# Antibody recognition of DNA binding protein VP5

The target is DNA binding protein VP5, from Gokushovirinae environmental samples.

Target sequence: MAKFVICSVMDNAVAAFMQPFFAKSVGEARRSFRDAVGDPKMEFNKHPEDYHLYQFGTWDDIGRFDLLAEPEKLASATDYSDVT

Starting antibody Fv, numbered sequentially along each chain: VH: QVQLVQSGAEVKKPGASVKVSCKASGYTFTNYVISWVRQAPGQGIEWMGWIVPYYGRTNYAQKVQGRVTMTTDRSTSTAYMDLRSLRSDDTAVYYCARDGRDLQNFLSDRHEMEVWGQGTTVTVSS VL: DVVMTQSPLSLPVTLGQPASISCRSSQSFVKKSGGRLLNWFQQRPGQSPRRLIYKVSHRASGVPDRFSGSGSGTDFTLKISRVEAEDVGFYYCMQEFRIPETFGGGTKVEIK

Modelled complex:
Amino acid sequence: MAKFVICSVMDNAVAAFMQPFFAKSVGEARRSFRDAVGDPKMEFNKHPEDYHLYQFGTWDDIGRFDLLAEPEKLASATDYSDVT
Amino acid sequence: QVQLVQSGAEVKKPGASVKVSCKASGYTFTNYVISWVRQAPGQGIEWMGWIVPYYGRTNYAQKVQGRVTMTTDRSTSTAYMDLRSLRSDDTAVYYCARDGRDLQNFLSDRHEMEVWGQGTTVTVSS
Amino acid sequence: DVVMTQSPLSLPVTLGQPASISCRSSQSFVKKSGGRLLNWFQQRPGQSPRRLIYKVSHRASGVPDRFSGSGSGTDFTLKISRVEAEDVGFYYCMQEFRIPETFGGGTKVEIK
């Protein structure tokens, strides 16, 4: 049975989540977000104060969604920003 | 099929301007950065800058800062590089390339950009 | 600017033998994000460049597994495990750690 985390990035400038995505783990989601913040071509890099990674729950390969009562913040883009 | 098709060769005099076009097809144009590089005859590759079409945000190489303008037309999926005040040392093949990752899907950062335009030869003769 | 120095400048090789190209950066960049944006490009005679390797060691789509990348700090390497005739051309490293993005001077691979 494969289990995935359901994630999205909050864009505070528009007060909305970006398109959700599945990751194999919270660790994968954090690493991918961290890598994207380091990318000068990404808005996460240019406006890190606006972007925050959240988990919404899990999904598994038998079709079960197990959602959190509230989205859980996993990271802020400012956690990985090189702006000092 | 992802494809970048550039405008044809140009011959210019010093002090003139050139505008090279790069028409994209086969993907969502606004989701990827377009980078511009050039290659002088018998020399290596020099980065000129990039544009983020979704935002219109640009970064230019210092050597061409003030002489270059990169723009896009989202309705035609076309990027443009306008180089002004041409010198003989601007003689090169100019390339556009789809660069980076899908900016709307950062988990797919493992998908590598592999598409370059065919190149546009610009000759500046004094 | 980050200077990328390639060696050798010219690399004559025998078909079926390995080849190794070195790229050294003038600065070591450890971003807070941890990303390593070092790429390798191939330019065959008369063609546009194509990306072979990104993020130091990841092969681009459609690139044969005889190409591999490695390295850390300031030292990076592109290897071809068995050179084929179609591998003739120029090879460039490029860093995206800092703006401006900068390329190495290139390495010409040719068959002896």
């Amino acid at each position: 049975m494969a289990k995935f985390v359901i994630c999205s990035v909050m864009d505070n400038a528009v007060a909305a989540f970006m398109q959700p995505f599945f990751a194999k783990s919270v660790g994968e989601a954090r690493r991918s977000f961290r890598d994207a913040v380091g990318d000068p071509k990404m808005e996460f890099n240019k406006h890190p104060e606006d972007y925050h990674l959240y988990q919404f729950g899990t999904w598994d390969d038998i079709g079960r969604f197990d959602l959190l009562a509230e989205p859980e913040k996993l990271a802020s883009a400012t956690d990985y920003s090189d702006v000092t | 099929q992802v494809q970048l098709v550039q405008s044809g060769a140009e011959v210019k005099k010093p002090g003139a301007s050139v505008k090279v076009s790069c028409k994209a097809s086969g993907y969502t144009f606004t989701n990827y950065v377009i980078s511009w590089v050039r290659q002088a005859p018998g020399q290596g590759i020099e980065w000129m800058g990039w544009i983020v079409p979704y935002y219109g945000r640009t970064n230019y190489a210092q050597k061409v800062q003030g002489r270059v303008t990169m723009t896009t037309d989202r309705s035609t999926s076309t990027a443009y590089m306008d180089l002004r005040s041409l010198r003989s040392d601007d003689t090169a093949v100019y390339y556009c390339a789809r660069d980076g990752r899908d900016l709307q899907n950062f988990l797919s950062d493992r998908h590598e950009m592999e598409v370059w335009g065919q190149g546009t030869t610009v000759t500046v003769s004094s | 600017d980050v200077v990328m120095t390639q060696s050798p400048l010219s690399l004559p090789v025998t078909l079926g033998q390995p080849a190794s190209i070195s790229c050294r950066s003038s600065q070591s960049f450890v971003k807070k994000s941890g990303g390593r944006l070092l790429n390798w490009f191939q330019q065959r005679p008369g063609q546009s460049p194509r990306r072979l390797i990104y993020k130091v060691s990841h092969r681009a789509s459609g690139v044969p597994d005889r190409f591999s990348g490695s390295g850390s700090g300031t030292d990076f390497t592109l290897k071809i495990s068995r050179v084929e005739a179609e591998d003739v051309g120029f090879y460039y490293c490029m860093q995206e750690f800092r703006i401006p993005e900068t390329f190495g001077g290139g390495t010409k691979v040719e068959i002896k």

All structures and binding outcomes described here are computed predictions, not measured results.

## Heavy-chain arginines and the CDR-H3 tip

The first variant combines H:R57I and H:R101S (H: and L: mark the antibody's chains; unprefixed residues are the target's). H:R57 hydrogen-bonds to the P40 and K41 backbone and pairs with E43, while H:R101 forms salt bridges with D35 and D39. The calculation strongly disfavors the variant. No reliable pose emerges, probably because neither replacement can pair with these acids.

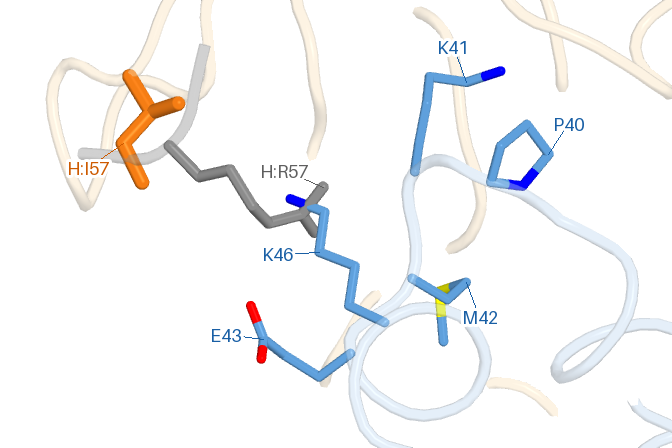
H:R57I beside P40, K41, E43 and K46, with the old side chain gray, the new one orange and target residues blue. Throughout, dashed lines are the polar contacts of just the one model drawn; only those that persist from model to model count as bonds in the text.

Next come H:F106M, H:L107I and H:D109S. H:F106 lies against a largely hydrophobic patch of V9, F21, S32, F33, A36 and F44; H:L107 touches F21 and S32; H:D109 has no steady partner. This is a poorer predicted binder. Its placement is uncertain, though reshaping adjacent nonpolar side chains could spoil their fit.

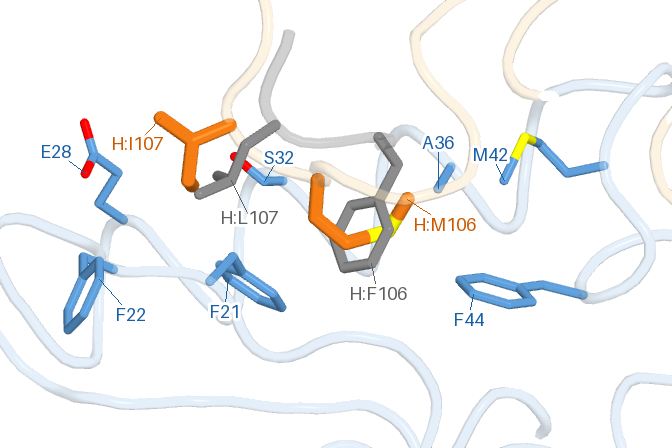
H:F106M and H:L107I near F21, S32 and F44.

H:F106M returns with L:S33N, which replaces a serine whose backbone hydrogen-bonds to R34. Predicted binding is essentially unchanged. Methionine covers most of the same patch, while L:N33 only grazes the target. An aromatic ring seems dispensable here, so the previous loss may owe more to H:L107I or H:D109S. The starting design remains the current lead.

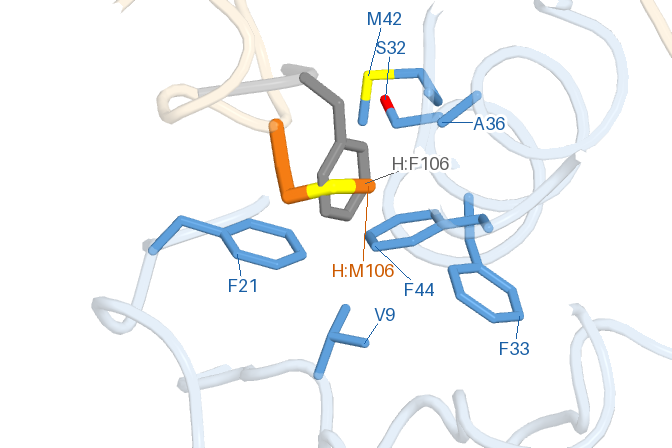
H:F106M among V9, F21, F33, A36 and F44.

## Aromatic side chains facing P40 to E43

H:W50R and H:Y55H alter CDR-H2, where the tryptophan rests on P40 and K41 and the tyrosine on E43. The calculation disfavors the pair. The pose is unresolved, but an arginine beside K41 could plausibly bring charge repulsion.

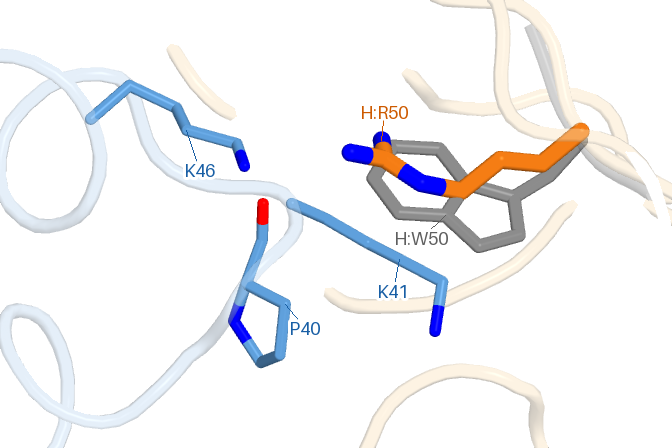
H:W50R near P40, K41 and K46, with the variant laid onto the earlier design's pose.

The same tryptophan changes in H:W50L, alongside L:K31H, at a lysine that hydrogen-bonds to the G38 backbone. The calculation has no real preference, and the current lead stays. Leucine keeps the K41 contact but loses P40, L:H31 hydrogen-bonds to D82, and H:R110 gains a salt bridge with D35. A smaller nonpolar residue seems tolerable at H:50, although the gains may mask a cost.

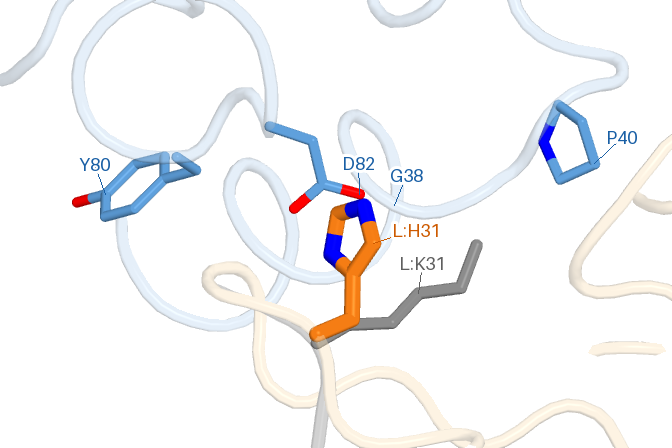
L:K31H with G38, P40, Y80 and D82.

H:Y55F removes the hydroxyl from the ring against E43, and H:F106D replaces the ring on the hydrophobic patch. A poorer predicted binder results. No dependable pose is available, but burying a carboxylate among nonpolar residues is usually costly.

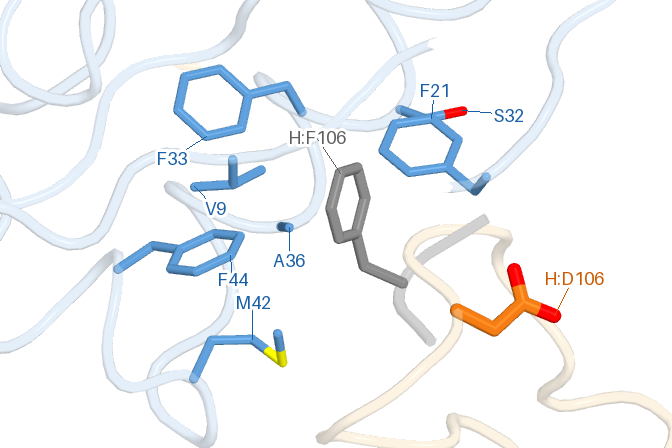
H:F106D with V9, F21, F33 and F44.

## CDR-H3 and its flanking loops

H:F106P changes that patch-covering phenylalanine again, while L:G34K replaces a glycine that brushes R34. The calculation favors this variant, which becomes the current lead. Proline touches F21 and F44, H:L107 extends to A23 and E28, and H:R110 pairs with D35. Proline may hold the loop in a useful shape. L:K34 sits near the like-charged R31 and offers no obvious benefit, but neither edit is tested alone.

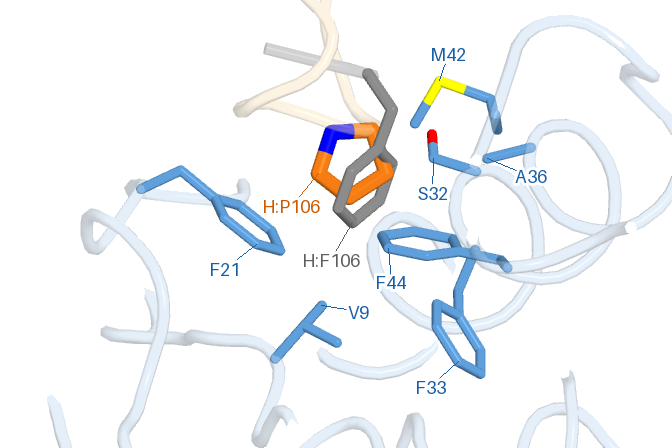
H:F106P with V9, F21, F33 and F44.

H:V52L, H:L103G and H:P106G follow. The valine skims K41 and E43, the leucine rests on M42, and the proline meets F21 and F44. This is a much poorer predicted binder. It has no settled pose; the glycines probably both remove nonpolar surface and loosen the loop.

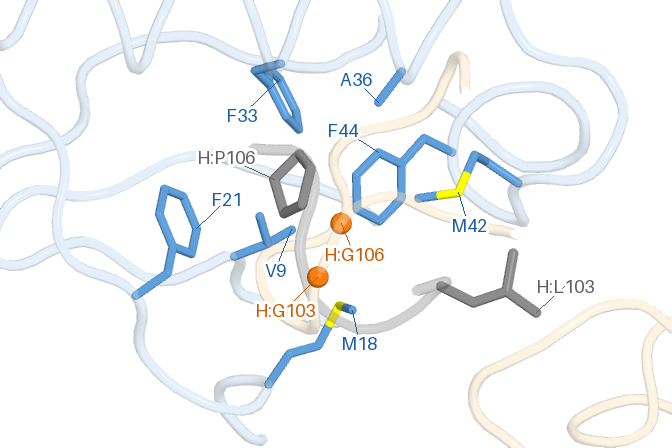
H:P106G and H:L103G near F21, M42 and F44, with the variant laid onto the earlier design's pose.

H:Y55I replaces the tyrosine on E43, and H:E112P a glutamate without a steady target partner. The variant is disfavored by the calculation. Isoleucine still touches E43 and H:P112 makes no lasting contact, so the contacts leave the loss unexplained.

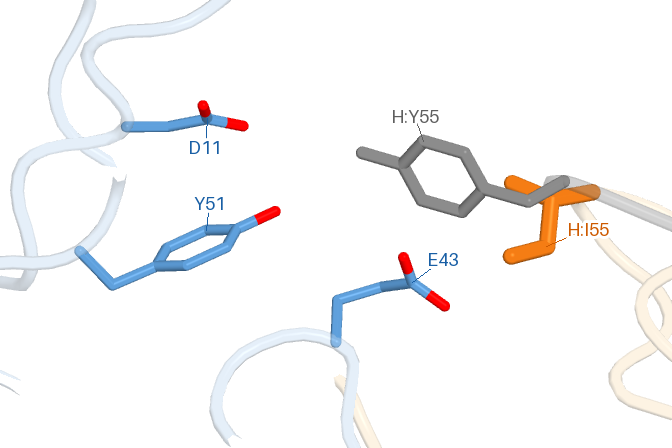
H:Y55I with D11, E43 and Y51.

## The charged stretch from D35 to E43

H:R101N and L:E101Y edit opposite charges: the arginine pairs with D35 and D39, the glutamate with K41. The calculation disfavors them by a wide margin. H:N101 loses steady contact, L:Y101 only skirts P40 and K41, and H:R110 lets go of D35 and D39. Lost charge pairing is the likely cause.

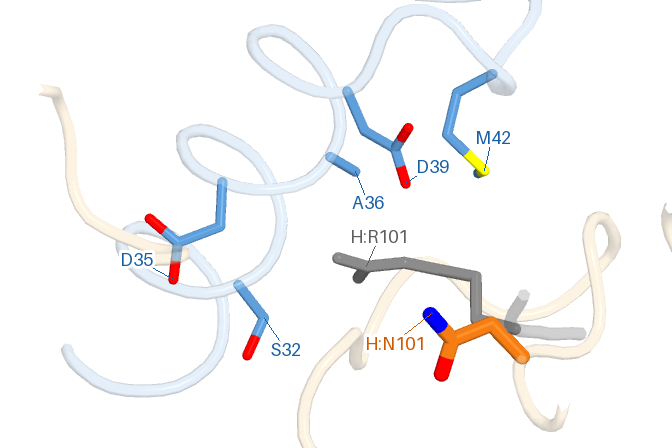
H:R101N with D35, A36, D39 and M42.

H:D99W replaces another salt-bridge partner of K41, while H:L107W enlarges the leucine against F21, A23, E28 and S32. The outcome is a far poorer predicted binder. Its pose is uncertain, but tryptophan cannot replace the aspartate's charge, and either new ring may crowd its surroundings.

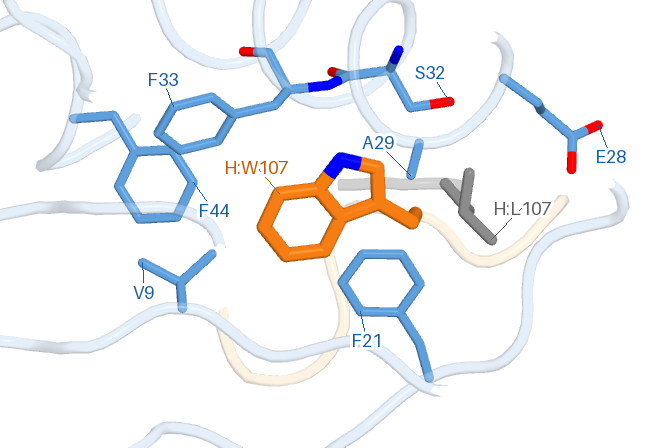
H:L107W with F21, E28, A29 and S32.

Another variant joins H:R57T, H:L103W and H:E112Q. The arginine holds E43 and the P40 and K41 backbone, the leucine touches M42, and the glutamate has no regular partner. It is heavily disfavored by the calculation. No clear pose forms; threonine probably lacks the reach and charge for arginine's role, and tryptophan may fit badly at M42.

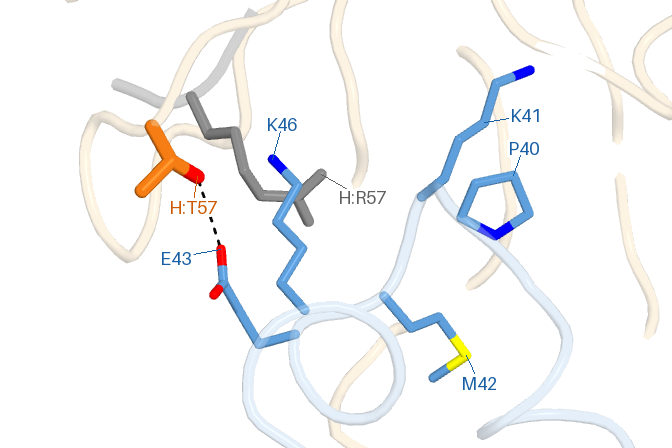
H:R57T with P40, K41, E43 and K46.

H:R57E reverses the charge facing E43. With it come H:N105T, at an asparagine grazing F21, and L:K34R, at the lysine near R31. This too is a much poorer predicted binder. The model cannot place it reliably, but repulsion from E43 and lost backbone hydrogen bonds would fit the result.

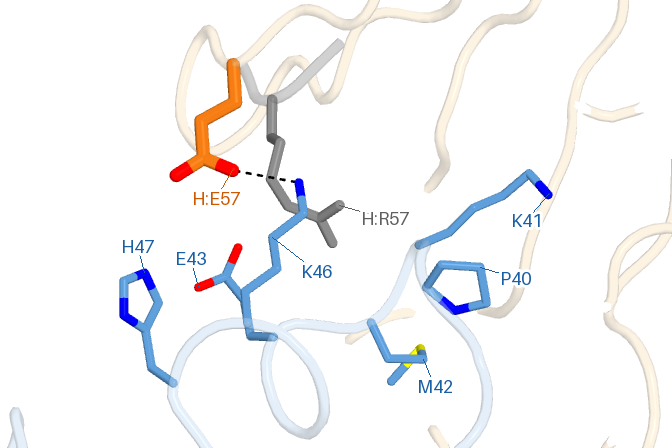
H:R57E with P40, K41, E43 and K46.

## The F21 strand and the surface around K41

H:L107Y revisits the leucine on F21, A23, E28 and S32. It is joined by L:L38F, which has no steady target contact to alter, and L:I99E, at an isoleucine on P40. The variant is a better predicted binder and becomes the current lead. Tyrosine lies along F21, F22 and A23 and hydrogen-bonds to E28 and the K24 backbone, while H:P106 reaches V9. L:E99 still touches P40, and L:F38 stays out of contact. A ring with a hydroxyl plausibly suits this partly polar edge, though the light-chain edits may contribute.

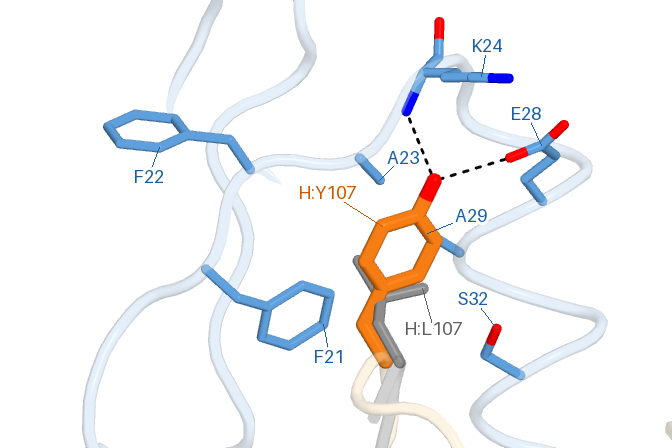
H:L107Y with F21, F22, A23, K24 and E28.

H:L103D changes the leucine on M42, and L:E99A shortens the glutamate on P40. The calculation strongly disfavors the combination. Alanine keeps the P40 contact, but H:D103 disengages and H:R101 loses A36, D39 and M42. Although H:Q104 now meets M18, an acid at H:103 may forfeit nonpolar packing and disturb the nearby arginine.

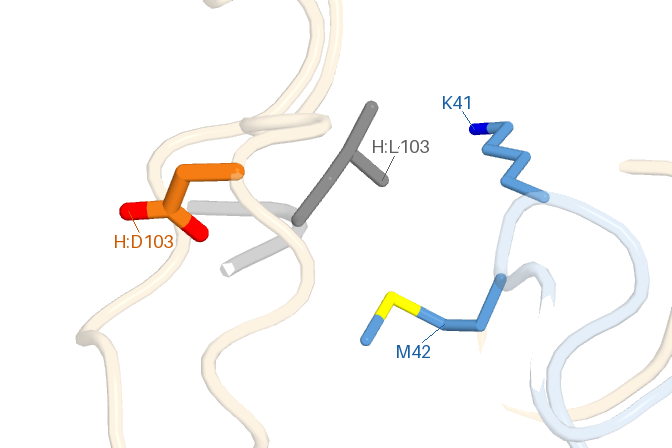
H:L103D with K41 and M42.

H:V33Q replaces a valine against K41, and H:Y55I again replaces the tyrosine on E43. Together they make a far poorer predicted binder. No trustworthy pose results. Glutamine may crowd K41, but H:Y55I also appeared in an earlier disfavored variant and may share the cost.

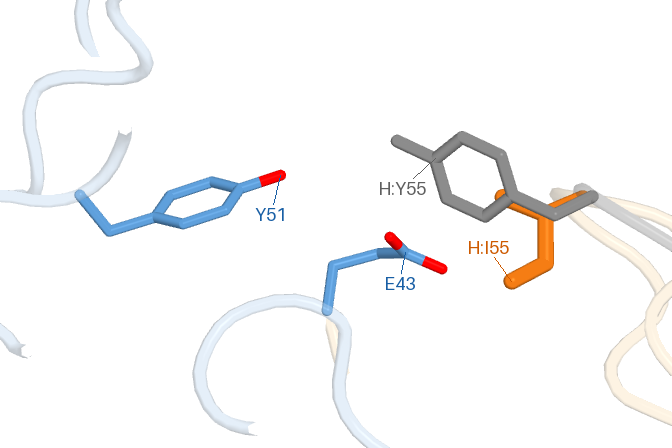
H:Y55I with E43 and Y51.

H:Q104N shortens a glutamine at the fringe of M18 and Q19, and L:F97A trims a phenylalanine with no steady target contact. The calculation favors the pair, which gives a new current lead. Asparagine settles against M18, while L:A97 has no steady partner. The shorter amide may fit more snugly, or the alanine may help indirectly.

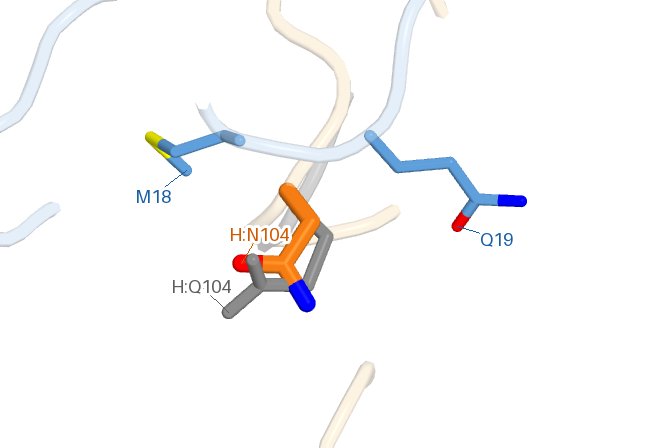
H:Q104N with M18 and Q19.

H:Y55V replaces the ring on E43, and H:D99E lengthens the aspartate paired with K41. This variant is a much poorer predicted binder. Valine scarcely reaches E43. H:E99 keeps its salt bridge, but L:E96 loses its own with K41, and H:R110 leaves D35 and D39. Conserving charge may not be enough when the geometry shifts, although the lost ring could also be responsible.

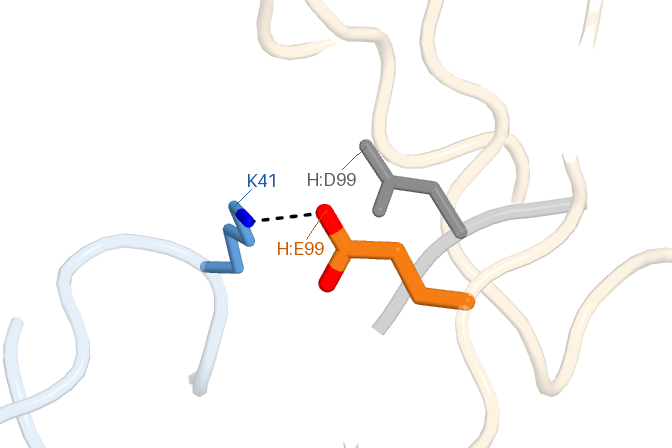
H:D99E with K41.

## The complex and what the target wants

The best design carries H:Q104N, H:F106P, H:L107Y, L:G34K, L:L38F, L:F97A and L:I99E. It is a far better predicted binder than the start, with a confidently modelled interface.

Final sequence: VH: QVQLVQSGAEVKKPGASVKVSCKASGYTFTNYVISWVRQAPGQGIEWMGWIVPYYGRTNYAQKVQGRVTMTTDRSTSTAYMDLRSLRSDDTAVYYCARDGRDLNNPYSDRHEMEVWGQGTTVTVSS VL: DVVMTQSPLSLPVTLGQPASISCRSSQSFVKKSKGRLFNWFQQRPGQSPRRLIYKVSHRASGVPDRFSGSGSGTDFTLKISRVEAEDVGFYYCMQEAREPETFGGGTKVEIK

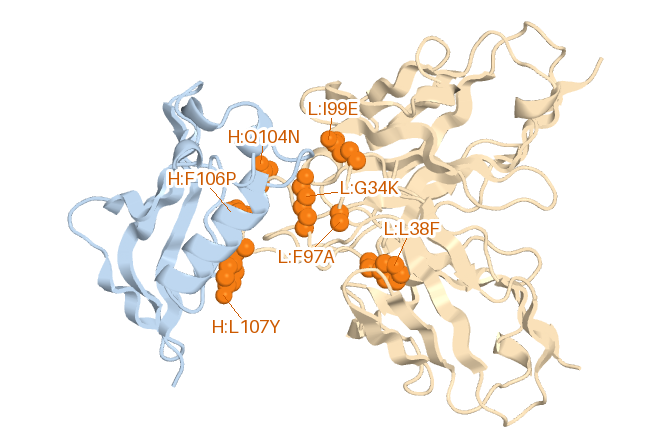
The whole final complex, with the target pale blue, the binder pale orange and side chains that differ from the start as orange spheres.

Every variant changed several residues, so preferences at single positions are inferences. The predictions favor complementary charges along the target's D35 to E43 stretch. The acids H:D99, L:E96 and L:E101 surround K41, H:R101 and H:R110 pair with D35 and D39, and H:R57 holds E43 and the nearby backbone.

Around these charges, they favor nonpolar support: H:V33 on K41, tryptophan or possibly leucine at H:50, and H:L103 on M42. Tyrosine is preferred at H:55, since every variant replacing it fared worse. At the CDR-H3 tip, the favored combination is a short amide at H:104 against M18, proline at H:106 against V9, F21 and F44, and tyrosine at H:107 to combine packing with hydrogen bonds.

The predictions argue against removing or reversing the paired charges, putting acids or glycines at H:103 or H:106, and crowding or shifting the side chains around K41.